# Side-chain variants of a minibinder against Spiroplasma WhiA

The target is the probable cell division protein WhiA from Spiroplasma, possibly a single domain of it. The site combines a helix face with neighboring strands and loops.

Target sequence: MSFALNVKEEISKKSFDLASQKSFLSGFIKYNMNLKLNNNYFNFEVSSISNSIIRMVYGFLKNLYQTDIEVIIIQSNKLKKTKTFVLKIKKDAVKILTDLNIYNFETNQKNIAPNSDWSEREVRAYIAGIFIACGSVNSPETSNYHLEVQFLEEASALAFKRLLTKFYFSFRIIKRNDKYVCYIKKAILVSDFLKLIDAVNNVLEFENTRISRDITNSINRLNNIEISNQQKAIKAAEEQITMINYLIEHNFFNLLGHNTQKVALLRLENPDSSLQDLSNLLFEKENLEISKSGINHLFREIKTKYYNNLK

Starting minibinder, 69 residues: GVYFNGKEVEVTVSSPNDEDHKFVLFALDKDGDLLQAVLLPDVDDVKDLTKFLFDMDPEVKQIIVKRIR

All structures and effects described here come from computation, not from experiment. Each step mutates the binder and is compared with the baseline, the best design up to that point.

## The binder helix and the loop beside the target strands

The first step is D55→Y, in the binder helix, where the aspartate lies against target R55 and forms a salt bridge with it. In the model, this mutation seems highly unfavorable to binding, and it is not kept. No reliable bound arrangement emerges, perhaps because the charge pair is lost or the ring is too bulky.

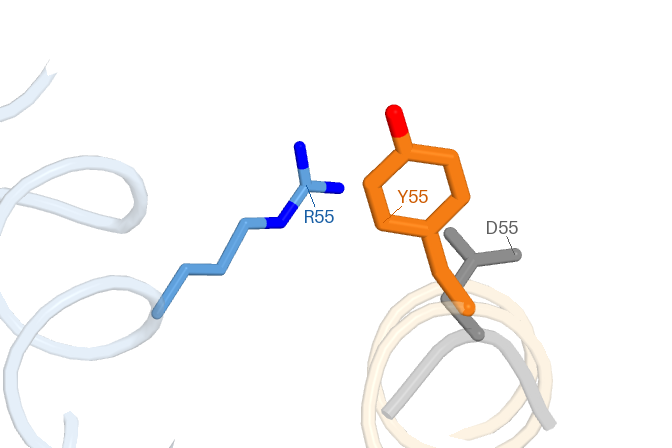
D55→Y beside target R55, with the old side chain in gray, the new one in orange and target residues in blue. Here and below, any dashes link polar atoms that lie close in one sampled model; a bond that most other predictions lack is treated as absent in the text.

T12→N changes a loop threonine that hydrogen-bonds to target E70 and rests on target I72. The variant is predicted to bind more tightly and becomes the baseline. Asparagine keeps both contacts and adds a hydrogen bond to target K88. Its amide both donates and accepts hydrogen bonds, which probably suits this adjacent acid and base.

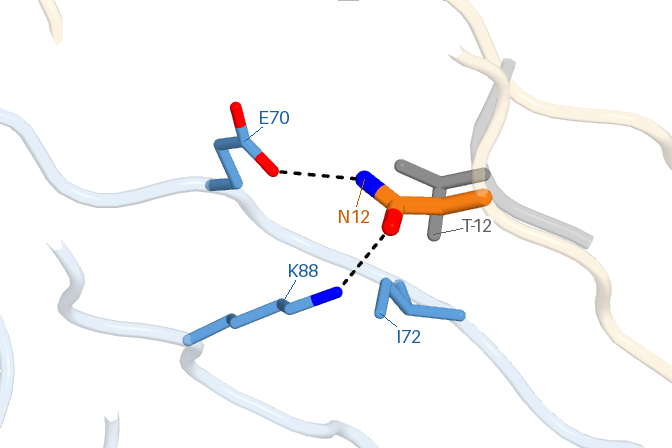
T12→N with target E70, I72 and K88.

L49→F enlarges a helix leucine that sits against target V71. Predicted affinity falls sharply, so leucine stays. The variant cannot be placed with confidence, suggesting too little room for a rigid aromatic ring.

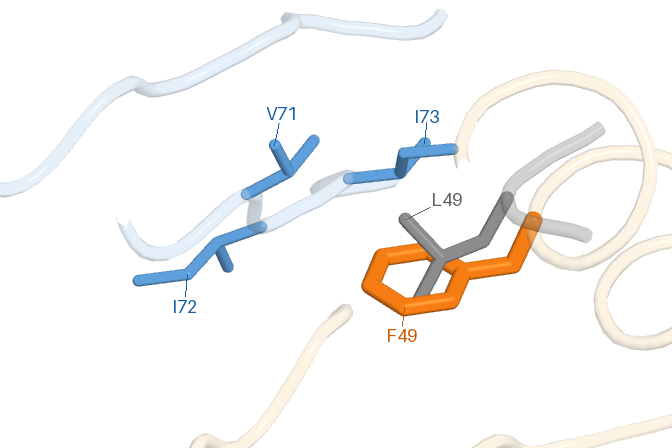
L49→F with target V71, I72 and I73.

F52→Y adds a hydroxyl to a ring on the binder helix that nestles among target I54, R55, Y58 and V71. The mutation appears strongly unfavorable to modelled binding and is dropped. No dependable complex results, plausibly because a hydroxyl is costly to bury in these largely nonpolar surroundings.

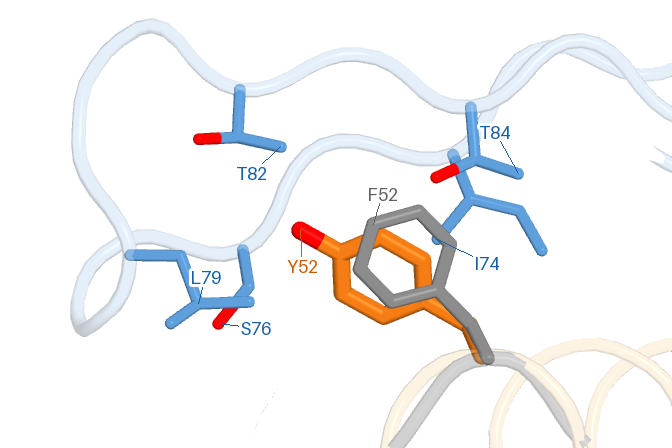
F52→Y, with the old binder overlaid on the new pose and target I74, S76, L79, T82 and T84 drawn.

The next step pairs N12→R with L35→H. Binder N12 contacts target E70, I72 and K88, while L35, in the binder's second strand, only grazes target E70. The variant is expected to bind less tightly than the baseline, and neither mutation is kept. Arginine forms salt bridges with target E45 and E70 and lies against target I72 and K88, while histidine just brushes target I69. Repulsion from target K88 may offset the new bridges, but the two mutations cannot be judged separately.

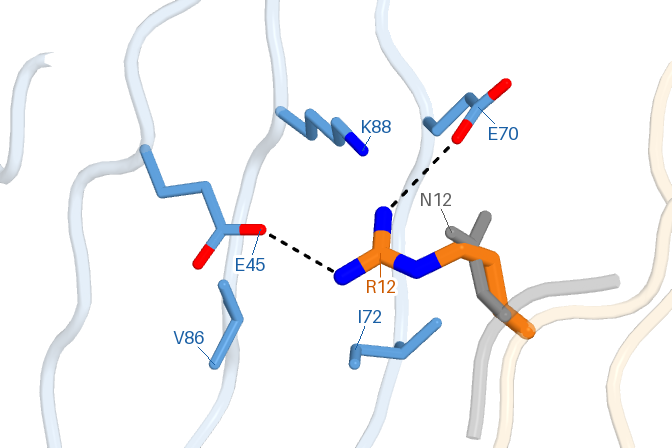
N12→R with target E45, E70, I72, V86 and K88.

D55→E lengthens the helix acid paired with target R55. Predicted affinity is about unchanged, and the baseline retains aspartate. Glutamate preserves the salt bridge without the close packing. Taken with the tyrosine result, this suggests that charge matters more here than exact length.

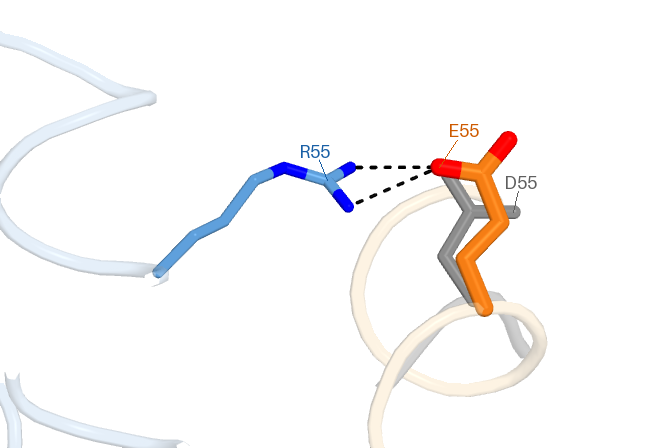
D55→E with target R55.

M56→Q replaces a helix methionine lying across target R55 and Y58. The change seems very unfavorable to computed binding and is set aside. The model finds no convincing placement. As the two side chains are similar in size, the loss of nonpolar surface is the likely cause.

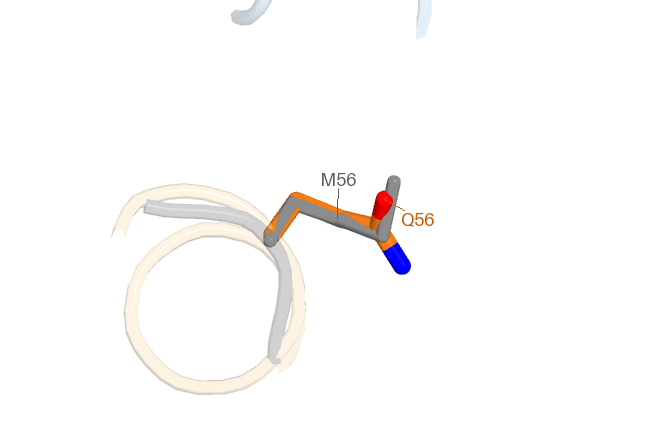
M56→Q, with the old binder overlaid on the new pose.

V13→K puts a charge on a loop position that makes only glancing contact with target I72. The variant is predicted to bind much more tightly and becomes the baseline. Lysine likewise only skims that isoleucine, so the contacts do not explain the gain.

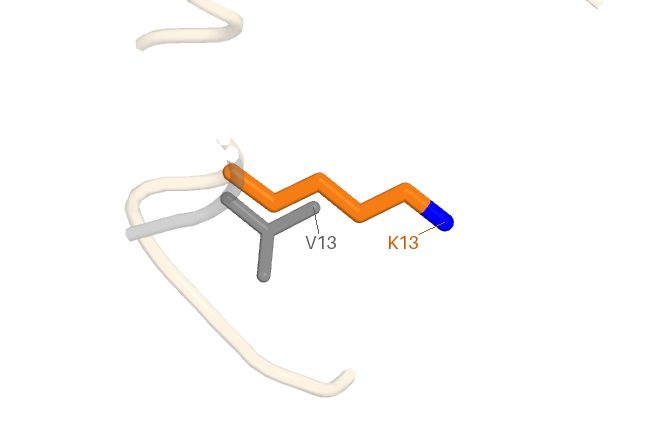
Close-up of V13→K.

N12→E and L53→D are introduced together. The loop asparagine hydrogen-bonds to target E70 and K88, and the helix leucine covers target V71. The pair greatly weakens predicted affinity and is discarded. No trustworthy complex is obtained. Burying aspartate against a valine could be responsible, as could placing glutamate near target E70.

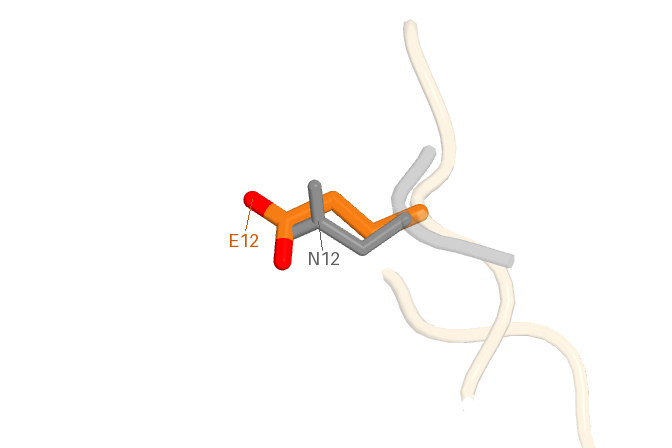
N12→E, with the old binder overlaid on the new pose.

D48→P replaces a helix aspartate that forms a salt bridge with target K83. It appears highly unfavorable to binding in the model, and aspartate stays. The bridge disappears, although the proline and binder L49 now both meet target I73, and binder E59 no longer sits near the like-charged target D68. Proline lacks a backbone amide hydrogen and may disturb the helix enough to outweigh these apparent benefits.

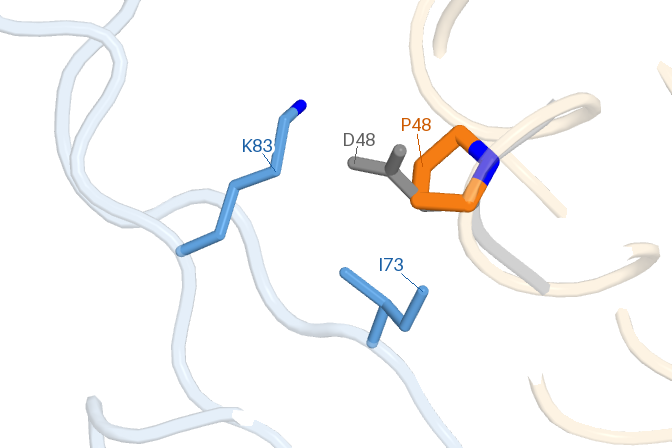
D48→P with target I73 and K83.

Another step combines D44→E and F52→Y, both in the helix. Binder D44 scarcely reaches target K83, whereas F52 sits among target I54, R55, Y58 and V71. The variant is expected to bind far less tightly and is not carried forward. Its placement is uncertain. The tyrosine, already damaging alone, could account for the result, leaving the effect of glutamate unknown.

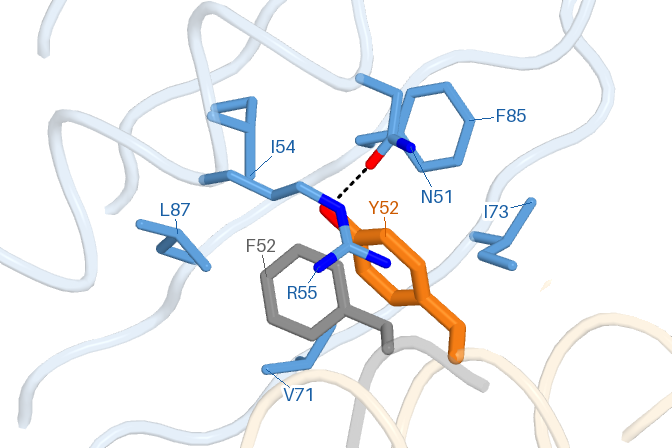
F52→Y with target N51, I54, R55, V71, I73, F85 and L87.

## The binder's second strand

L35→K and V38→N make two strand positions polar. In the current baseline, the leucine has no consistent target contact and the valine only brushes target V71. Together the mutations greatly improve predicted affinity, and both enter the baseline. Lysine forms a salt bridge with target D68, asparagine hydrogen-bonds to the backbone of target V71, and binder S14 gains a hydrogen bond to the backbone of target I73. Satisfying polar groups along this stretch probably helps, though neither mutation can be credited alone.

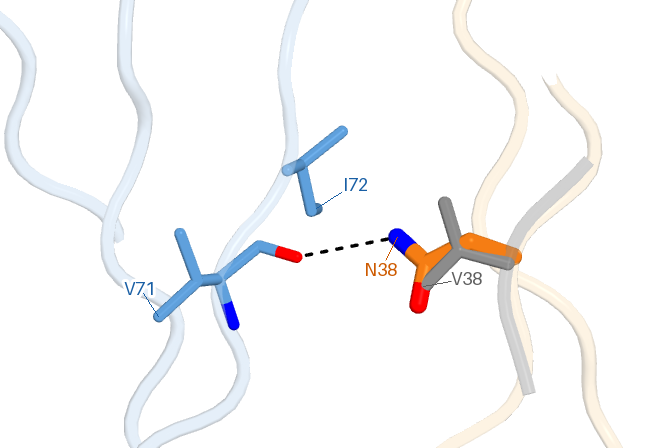
V38→N with target V71 and I72.

## The start of the binder helix and the surrounding loops

N12→F and D45→W introduce two aromatic side chains. The asparagine hydrogen-bonds to target E70 and K88, while the helix aspartate hydrogen-bonds to target Q75 and pairs with target K83. The combination seems strongly unfavorable to modelled binding and is dropped. No reliable complex emerges, which may reflect lost polar contacts or excess bulk at either position.

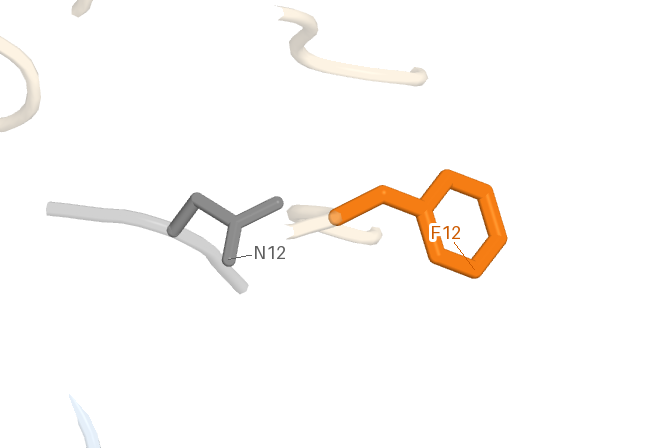
N12→F, with the old binder overlaid on the new pose.

D48→Q neutralizes the other helix acid paired with target K83. The variant is predicted to bind about as well as the baseline, which stays as it is. Glutamine lightly touches target I73, K83 and F85, while binder P41 loses its packing and binder D45 its hydrogen bond with target Q75. The salt bridge at position 48 thus looks dispensable, supporting a backbone explanation for the proline result.

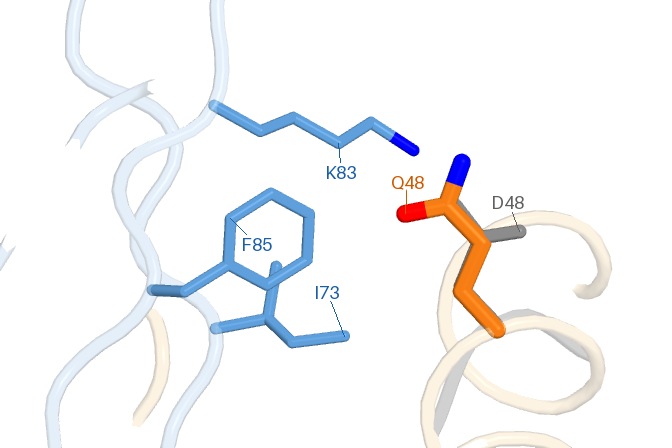
D48→Q with target I73, K83 and F85.

P41→H and D57→M alter the loops flanking the helix. The proline rests on target Q75, and the aspartate makes marginal contact with target Y58 and K62. The pair weakens predicted affinity and is not kept. Histidine stays against target Q75 and hydrogen-bonds to its backbone, methionine lies on target Y58, and binder E59 is no longer close to target D68. However, binder S14 loses its hydrogen bond to the backbone of target I73. That loss, or a more flexible loop without proline, may outweigh the additions.

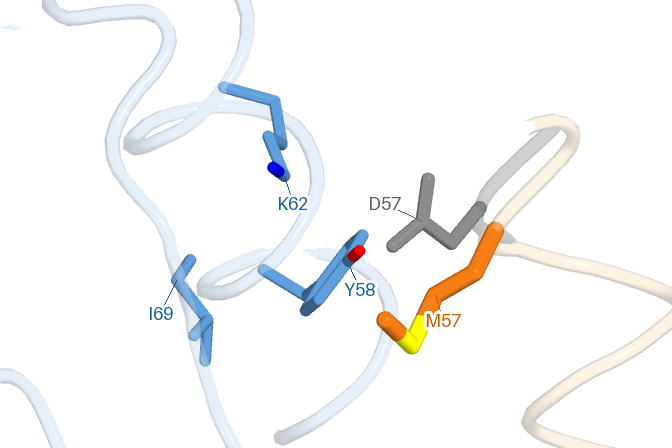
D57→M with target Y58, K62 and I69.

## The whole interface

The best design carries T12→N, V13→K, L35→K and V38→N. It is predicted to bind far better than the starting design, and its interface is modelled with confidence.

Final sequence: GVYFNGKEVEVNKSSPNDEDHKFVLFALDKDGDLKQANLLPDVDDVKDLTKFLFDMDPEVKQIIVKRIR

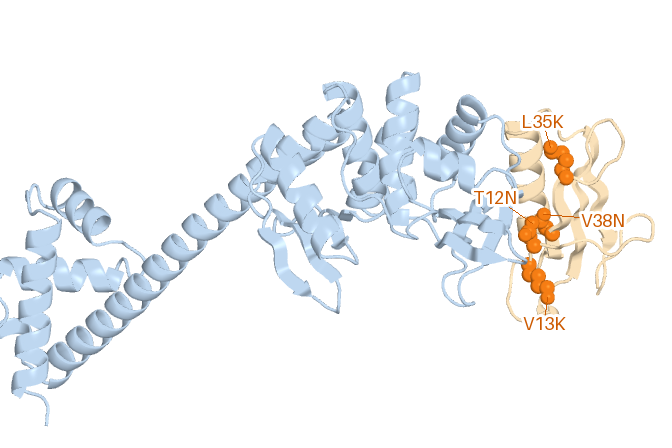
The final complex, with the target in pale blue, the binder in pale orange and side chains that differ from the start as orange spheres.

The predictions favor a nonpolar helix face of binder L49, F52, L53 and M56, covering target I54, R55, Y58 and V71. Beside it, they favor an acid at binder position 55, either aspartate or glutamate, to pair with target R55. Binder D45 engages target Q75 and K83, while position 48 accepts glutamine as well as aspartate.

Along the target strands, the preference is for matched polar groups: binder N12 between target E70 and K88, binder Q36 and N38 on the backbone of target V71, and binder K35 against target D68. Lysine is also favored over valine at binder position 13, for no evident reason.

The changes predicted to be worth avoiding in the binder are phenylalanine at 49, tyrosine at 52 or 55, glutamine at 56 and proline at 48. Aspartate at 53, tryptophan at 45 and charged or aromatic residues at 12 are suspect too, although they are seen only in paired mutations.